# Substitutions in a minibinder against a glyoxalase family protein

The target was a glyoxalase/bleomycin resistance protein/dioxygenase from Alphaproteobacteria.

Target sequence: MISYITIGASDTDRAGAFYDAVLGALGHTRLWRQDHWIGYGPDPEHATILICSPENGLPAKAGNGIMVGLTAQTEAQVDAFHAAALAHGGACAGPPGPRPAYGEGYYLAYVRDPDGNKLSAFFKS

Starting binder sequence: GLSRRERRRVRREAIRELRRAVRRDPSPPFVYFSVMAATRASAERQGFDVKAAIRLALELFLEYLDTGRVPQ

Folding the sequences together gives this model.
Amino acid sequence: MISYITIGASDTDRAGAFYDAVLGALGHTRLWRQDHWIGYGPDPEHATILICSPENGLPAKAGNGIMVGLTAQTEAQVDAFHAAALAHGGACAGPPGPRPAYGEGYYLAYVRDPDGNKLSAFFKS
Amino acid sequence: GLSRRERRRVRREAIRELRRAVRRDPSPPFVYFSVMAATRASAERQGFDVKAAIRLALELFLEYLDTGRVPQ
């Protein structure tokens, strides 16, 4: 049970464009923004992904072994998530498709944001 | 939904909590979560529509973020 996570970004305007697109593909909208903070979540009460500048003022750096898995409602959302990431300064970390090693019905994609933070979108039928 | 009277009460209470939170720690996460938690608790206590109360609280929070001032 996670209340929220923070994801560090060196350029929060660029990160905002990226996360608007990839979280928008999963059906979520930006809830709010103040300065170098951007809140995203499934509804007005639950900003669960917070984009921010690193507290120490240094460039953002991905945590080795950290990955945020995001639930998709359809395979089409997984495809759109991956396409949105590539269109907005991210990179492929695993193309959309079935993952038989996880079991029947799993469909996933993996991306990295412009600062190298790893994300997945997954759908289980 | 909220009745006109309920909306006025939710608004007044959310503004009070918003002002209180900003004075303690104006960081967006602290202010946001403080206002949302207080609004939910108050709406539940009074039997108001919680979703409607939360939406109103978010509108007030966004107004604060946009203007830099706690709404009246």

All structures and effects described here were computed, and none was confirmed by experiment.

## 1. Positions 54, 58 and 65

The binder variant with I to P at position 54, L to V at position 58 and L to Y at position 65 lost predicted affinity. In the binder's third helix, I54 had rested against target P44 and E45, L58 against target P44, and L65 against target W32 and Q34. The variant could not be placed reliably on the target. Proline may have disturbed the helix, though its effect was not isolated. The starting sequence remained the working design.

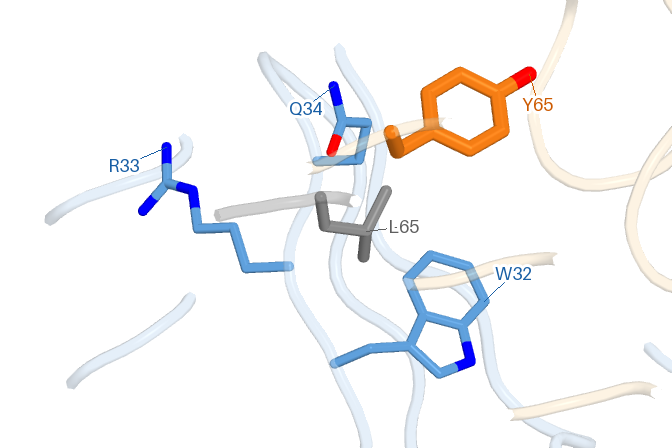
L to Y at position 65 beside target W32, R33 and Q34, with the old side chain gray, the new one orange and target residues blue. Each close-up shows one of several predicted models, with close polar atoms joined by dashes; the text follows the consensus of the predictions, so the two can differ.

## 2. Positions 33 and 58

F to Y at position 33 and L to F at position 58, when placed in the working design, shifted predicted binding very favorably. Binder Y33 kept the contact with target Y4 and added hydrogen bonds to the target backbone at S3 and A47. Binder F58 reached target L31 and W32 as well as P44. The added hydroxyl and the broader nonpolar surface could each have helped, and both substitutions were carried forward.

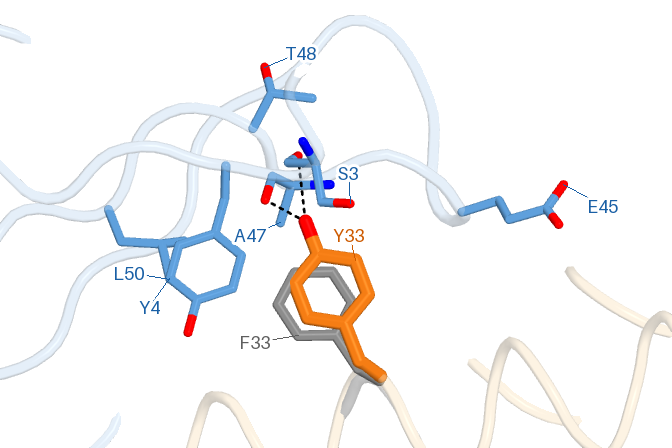
F to Y at position 33, near target S3, Y4 and A47.

## 3. Positions 28 and 54

Following P to Q at position 28 and I to Y at position 54, the binder was predicted to bind far more weakly. Binder P28 had lain against target W32, Q34 and W37, and binder I54 against target E45. No dependable complex emerged. Proline's compact ring often fits well against tryptophan, which flexible, polar glutamine may have failed to mimic, but the bulky tyrosine was also a possible cause.

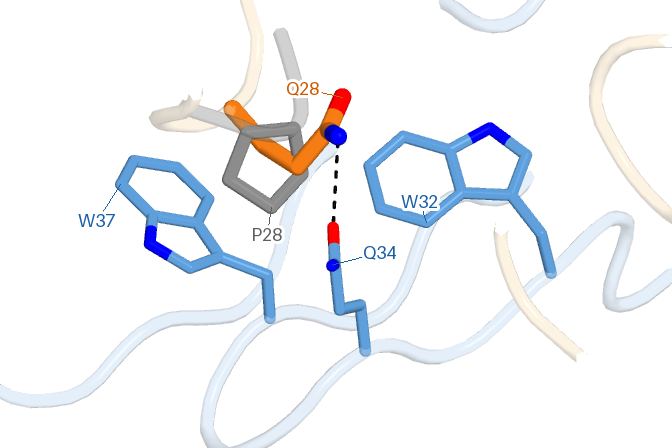
P to Q at position 28, with target W32, Q34 and W37.

## 4. Positions 32, 33 and 58

The effect of Y to D at position 32, Y to M at position 33 and F to L at position 58 on modelled binding was highly detrimental. Binder Y32 had touched target W32 and A47 while hydrogen bonding to the target backbone from P44 through A47. The variant's binding mode was uncertain. Removing the aromatic rings probably cost packing, and aspartate brought negative charge toward target E45.

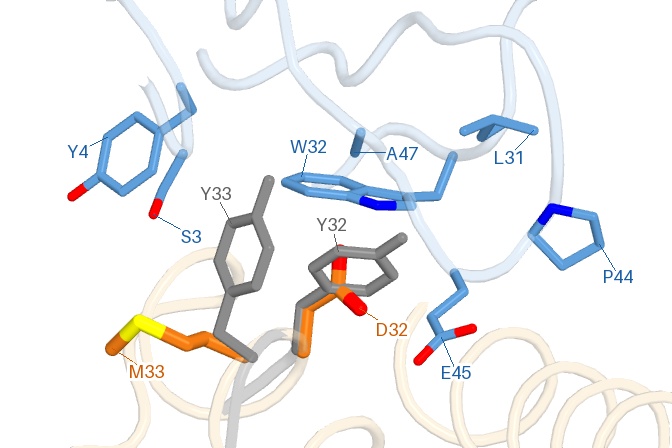
Y to D at position 32 and Y to M at position 33, overlaid on the earlier design's pose near target Y4, W32 and E45.

## 5. Positions 32 and 40

The variant with Y to L at position 32 and R to H at position 40 showed a large loss of predicted affinity. Binder R40 had formed a salt bridge with target E45, which shorter, mostly uncharged histidine would be unlikely to preserve. Nor could leucine's side chain replace tyrosine's hydrogen bonds. Either change might explain why the variant had no well-defined placement.

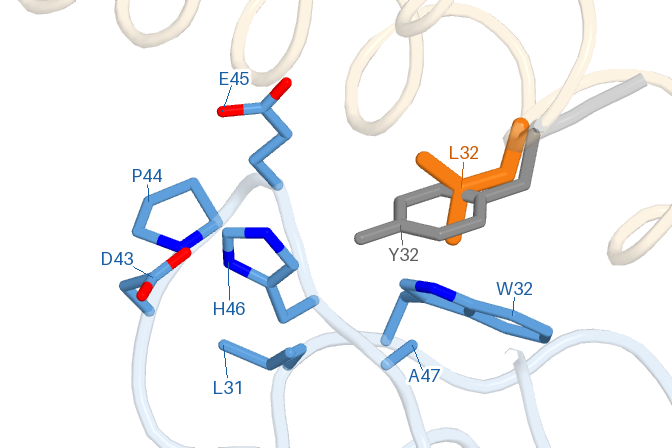
Y to L at position 32, superimposed on the earlier design's pose beside target W32 and P44 through A47.

## 6. Positions 33 and 40

Introduced into the working design, Y to F at position 33 and R to K at position 40 shifted predicted binding very unfavorably. Binder F33 still touched target Y4, but the hydrogen bonds to the target backbone disappeared. Binder K40 retained the salt bridge to target E45, while binder M36 lost contact with that glutamate. Conserving the ring and the charge was therefore not enough, although the cost could not be divided between the substitutions.

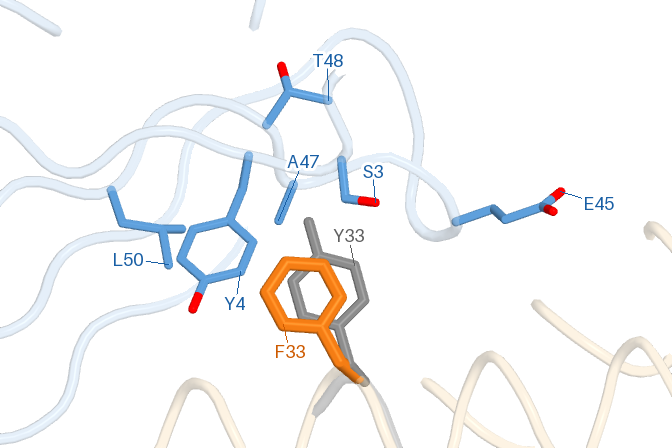
Y to F at position 33, with target S3, Y4 and A47.

## 7. Positions 28 and 32

After P to V at position 28 and Y to E at position 32, the binder was expected to bind much more weakly. Both original residues had contacted target W32, and the new contacts could not be established. Valine may have fitted the target's tryptophans poorly, or glutamate may have been repelled by target E45.

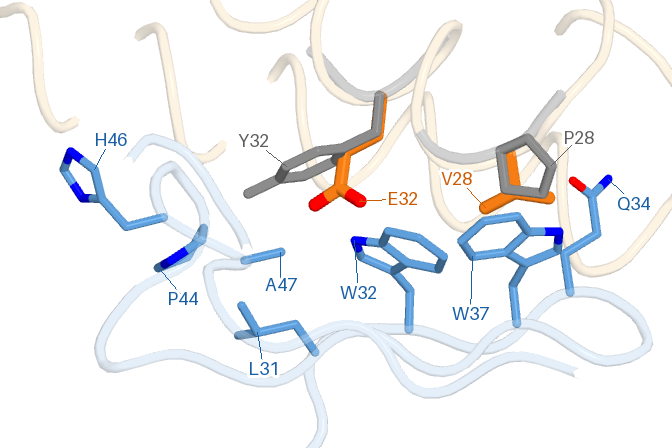
P to V at position 28 and Y to E at position 32, laid onto the earlier design's pose near target W32, W37 and A47.

## 8. Positions 27, 65 and 66

The effect of S to R at position 27, L to I at position 65 and D to E at position 66 on predicted binding was favorable. Binder I65 met target W32 and Q34 just as leucine had, while binder positions 27 and 66 made no persistent target contact before or after. Binder Y33 even lost its hydrogen bond to target S3. The contacts did not explain the gain. All three substitutions entered the working design.

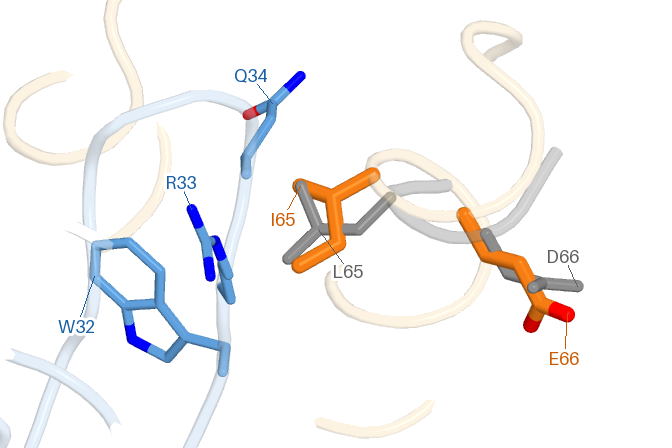
L to I at position 65 and D to E at position 66, with target W32, R33 and Q34.

## 9. Positions 54 and 65

Combining I to Y at position 54 with I to P at position 65 brought a steep loss of predicted affinity. Binder I54 had contacted target P44 and E45, and binder I65 target W32 and Q34. No reliable arrangement was found for the variant. Tyrosine may have crowded the target loop, while proline, which lacks a backbone amide hydrogen, may have weakened the binder's third helix.

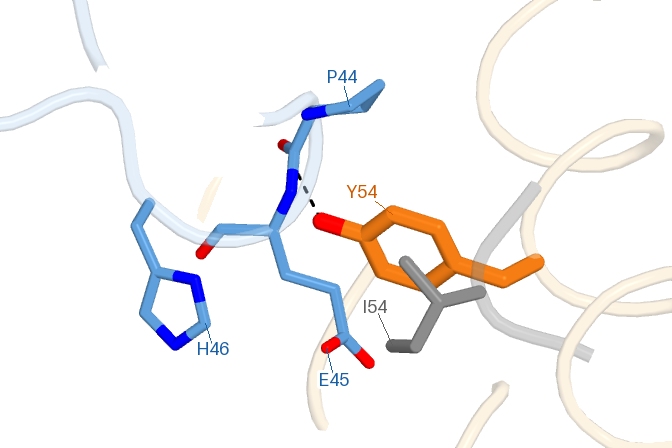
I to Y at position 54, beside target P44, E45 and H46.

## 10. Positions 32 and 33

Y to Q at position 32 and Y to N at position 33, when placed in the working design, sharply reduced computed binding. Binder Q32 touched target W32 and hydrogen bonded to it and to the target P44 backbone, but lost the contacts with target E45, H46 and A47. Binder N33 only grazed target Y4, and binder L62 and I65 lost contact with target W32. The amides apparently could not make up for the lost packing.

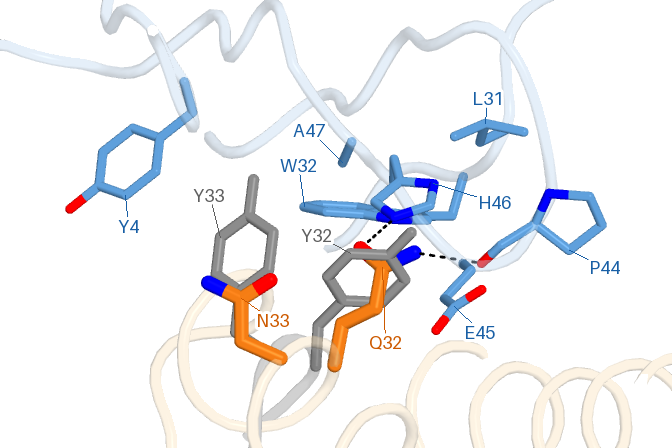
Y to Q at position 32 and Y to N at position 33, near target Y4, W32 and P44.

## 11. Position 58

Following F to Q at position 58, the binder was predicted to bind far more weakly. Binder F58 had spanned target L31 and W32 in a strand and target P44 in a loop. This substitution alone left the complex without a trustworthy geometry, suggesting that the nonpolar patch was poorly served by a polar amide.

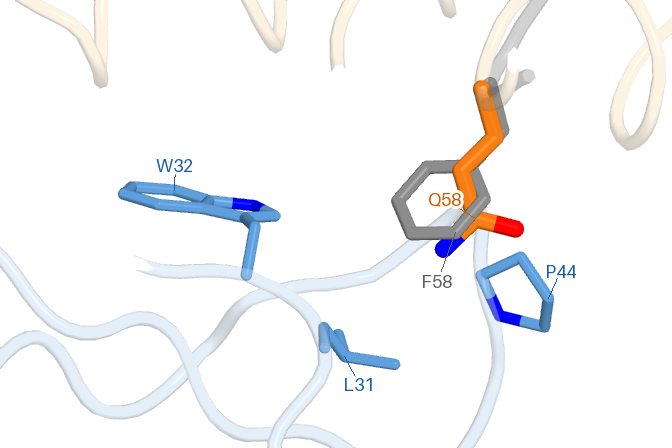
F to Q at position 58, with target L31, W32 and P44.

## 12. Positions 46 and 54

The effect of Q to E at position 46 and I to L at position 54 on predicted binding was severely detrimental. Binder Q46 had made no lasting target contact, whereas binder I54 had adjoined target P44 and E45. With the variant's placement unresolved, the contacts gave no clear explanation. Leucine's different branching or the added negative charge could have mattered.

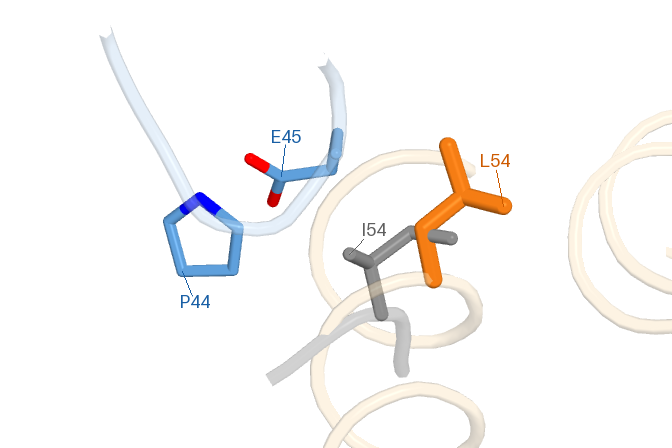
I to L at position 54, beside target P44 and E45.

## 13. Positions 54 and 58

The variant carrying I to L at position 54 and F to Q at position 58 suffered a large loss of predicted affinity. Both original side chains had met target P44, and no convincing bound arrangement remained. Because glutamine at position 58 had already produced such a loss alone, the result said little about leucine.

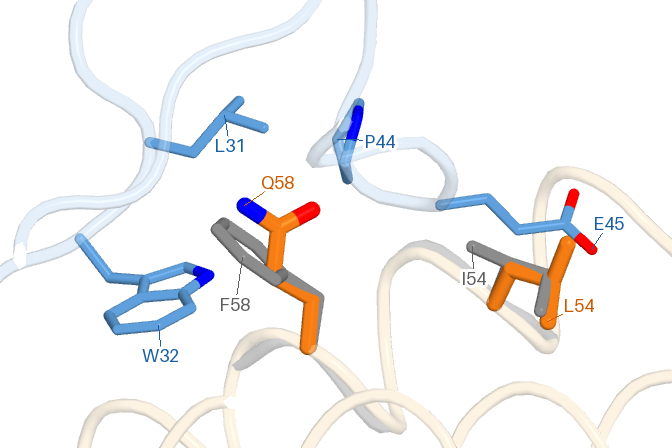
I to L at position 54 and F to Q at position 58, overlaid on the earlier design's pose with target L31, W32, P44 and E45.

## 14. Positions 32, 40 and 62

Placed together in the working design, Y to F at position 32, R to A at position 40 and L to M at position 62 shifted modelled binding very unfavorably. Phenylalanine lacked tyrosine's hydroxyl for bonding to the target loop, alanine removed the charge that had paired with target E45, and methionine replaced a leucine that had touched target W32. The binding mode was unclear, but the loss of polar anchors was a plausible cause.

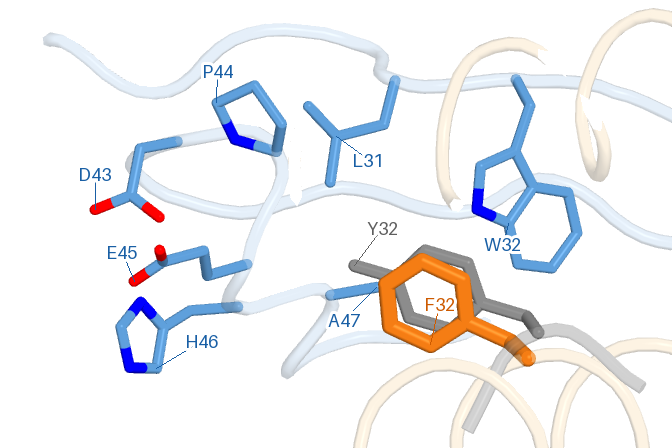
Y to F at position 32, near target W32 and P44 through A47.

## 15. Positions 29, 32 and 65

Following P to M at position 29, Y to M at position 32 and I to K at position 65, much weaker binding was predicted. Binder P29 had nestled against target W37 and L50, and binder Y32 and I65 had both met target W32. The variant could not be positioned with certainty. Exchanging rings for flexible chains, or adding charge at a packing position, may have loosened the fit.

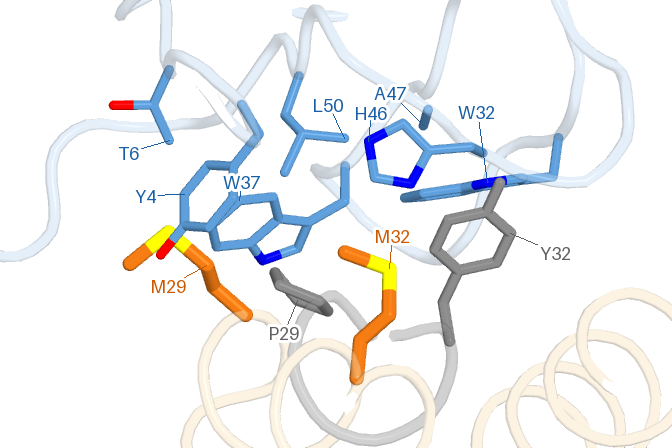
P to M at position 29 and Y to M at position 32, with target W32, W37, A47 and L50.

## 16. Positions 32, 54 and 65

The effect of Y to Q at position 32, I to L at position 54 and I to L at position 65 on computed binding was strongly detrimental. No new contacts could be assigned reliably. Leucine at binder position 65 had been accommodated in earlier working designs, so the likelier causes lay at binder positions 32 and 54, both of which had engaged target P44 and E45.

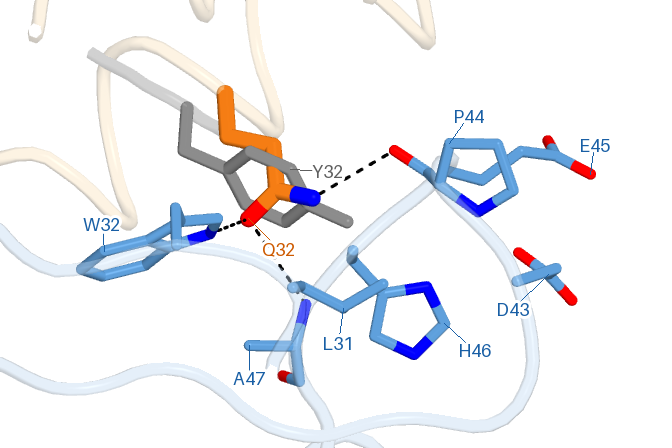
Y to Q at position 32, beside target W32, P44 and E45.

## 17. Position 32

The variant with Y to H at position 32 gained predicted affinity. Binder H32 kept the packing against target W32 and A47 and the hydrogen bond to the target P44 backbone. It gave up tyrosine's other backbone bonds but formed a hydrogen bond to target W32. Binder P29 also gained contact with that tryptophan, while binder I65 lost it and binder Y33 disengaged from target Y4 and A47.

The smaller polar ring may have seated the helix better against target W32. Glutamine had made similar hydrogen bonds in variant 10, but without reaching target A47 and alongside another substitution. Histidine was carried forward.

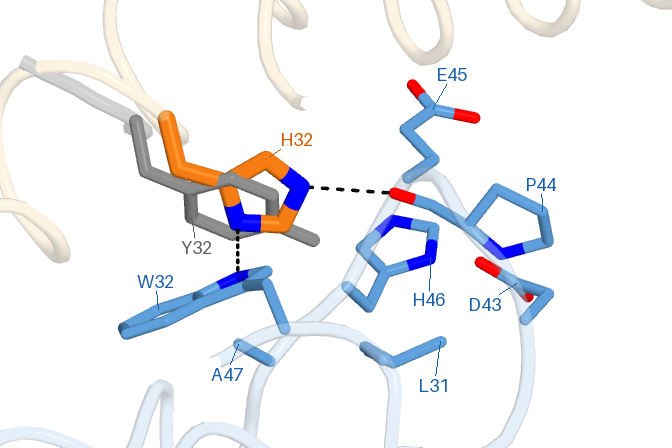
Y to H at position 32, with target W32, P44 and A47.

## 18. Position 29

P to W at position 29, when placed in the working design, left predicted binding about where it was. Binder W29 retained proline's contacts with target W32, W37 and L50 and also reached target Y4, but binder F58 lost contact with target W32. These changes may have offset each other, and proline was kept.

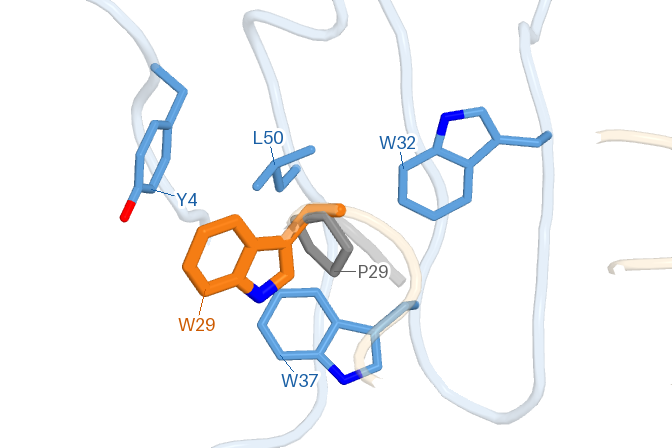
P to W at position 29, among target Y4, W32, W37 and L50.

## The final design and what the predictions favored

The best design overall was variant 17, which included the substitutions from variants 2 and 8. It had a confidently modelled interface and was predicted to bind far better than the starting design.

Final binder sequence: GLSRRERRRVRREAIRELRRAVRRDPRPPFVHYSVMAATRASAERQGFDVKAAIRLAFELFLEYIETGRVPQ

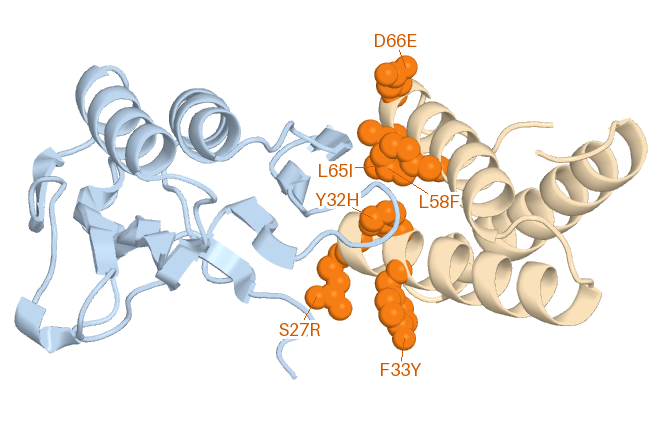
The whole final complex, with the target pale blue, the binder pale orange and side chains that differ from the start as orange spheres.

The predictions favored a binder that surrounded target W32 with rings and nonpolar side chains. On the binder's second helix, P28 and P29 covered target W32 and W37, with tryptophan tolerated at position 29. Binder position 32 did best with a ring able to hydrogen bond, histidine ahead of tyrosine. On the binder's third helix, F58 bridged target L31, W32 and P44, while binder F61 and L62 added packing against the same tryptophan and binder I65 met target Q34.

At target E45, the favored arrangement was a salt bridge from binder R40, with packing from binder M36 and I54. Binder Y33 arrived with a large predicted gain but made no steady contact in the final design, leaving its role uncertain.

The clearest substitution to avoid was polar glutamine at binder position 58. The predictions also disfavored variants that put proline into the third helix, replaced binder P28, R40 or I54, or gave position 32 an acidic, amide or purely nonpolar side chain. Those changes were only tried alongside others, so their individual costs remained unknown.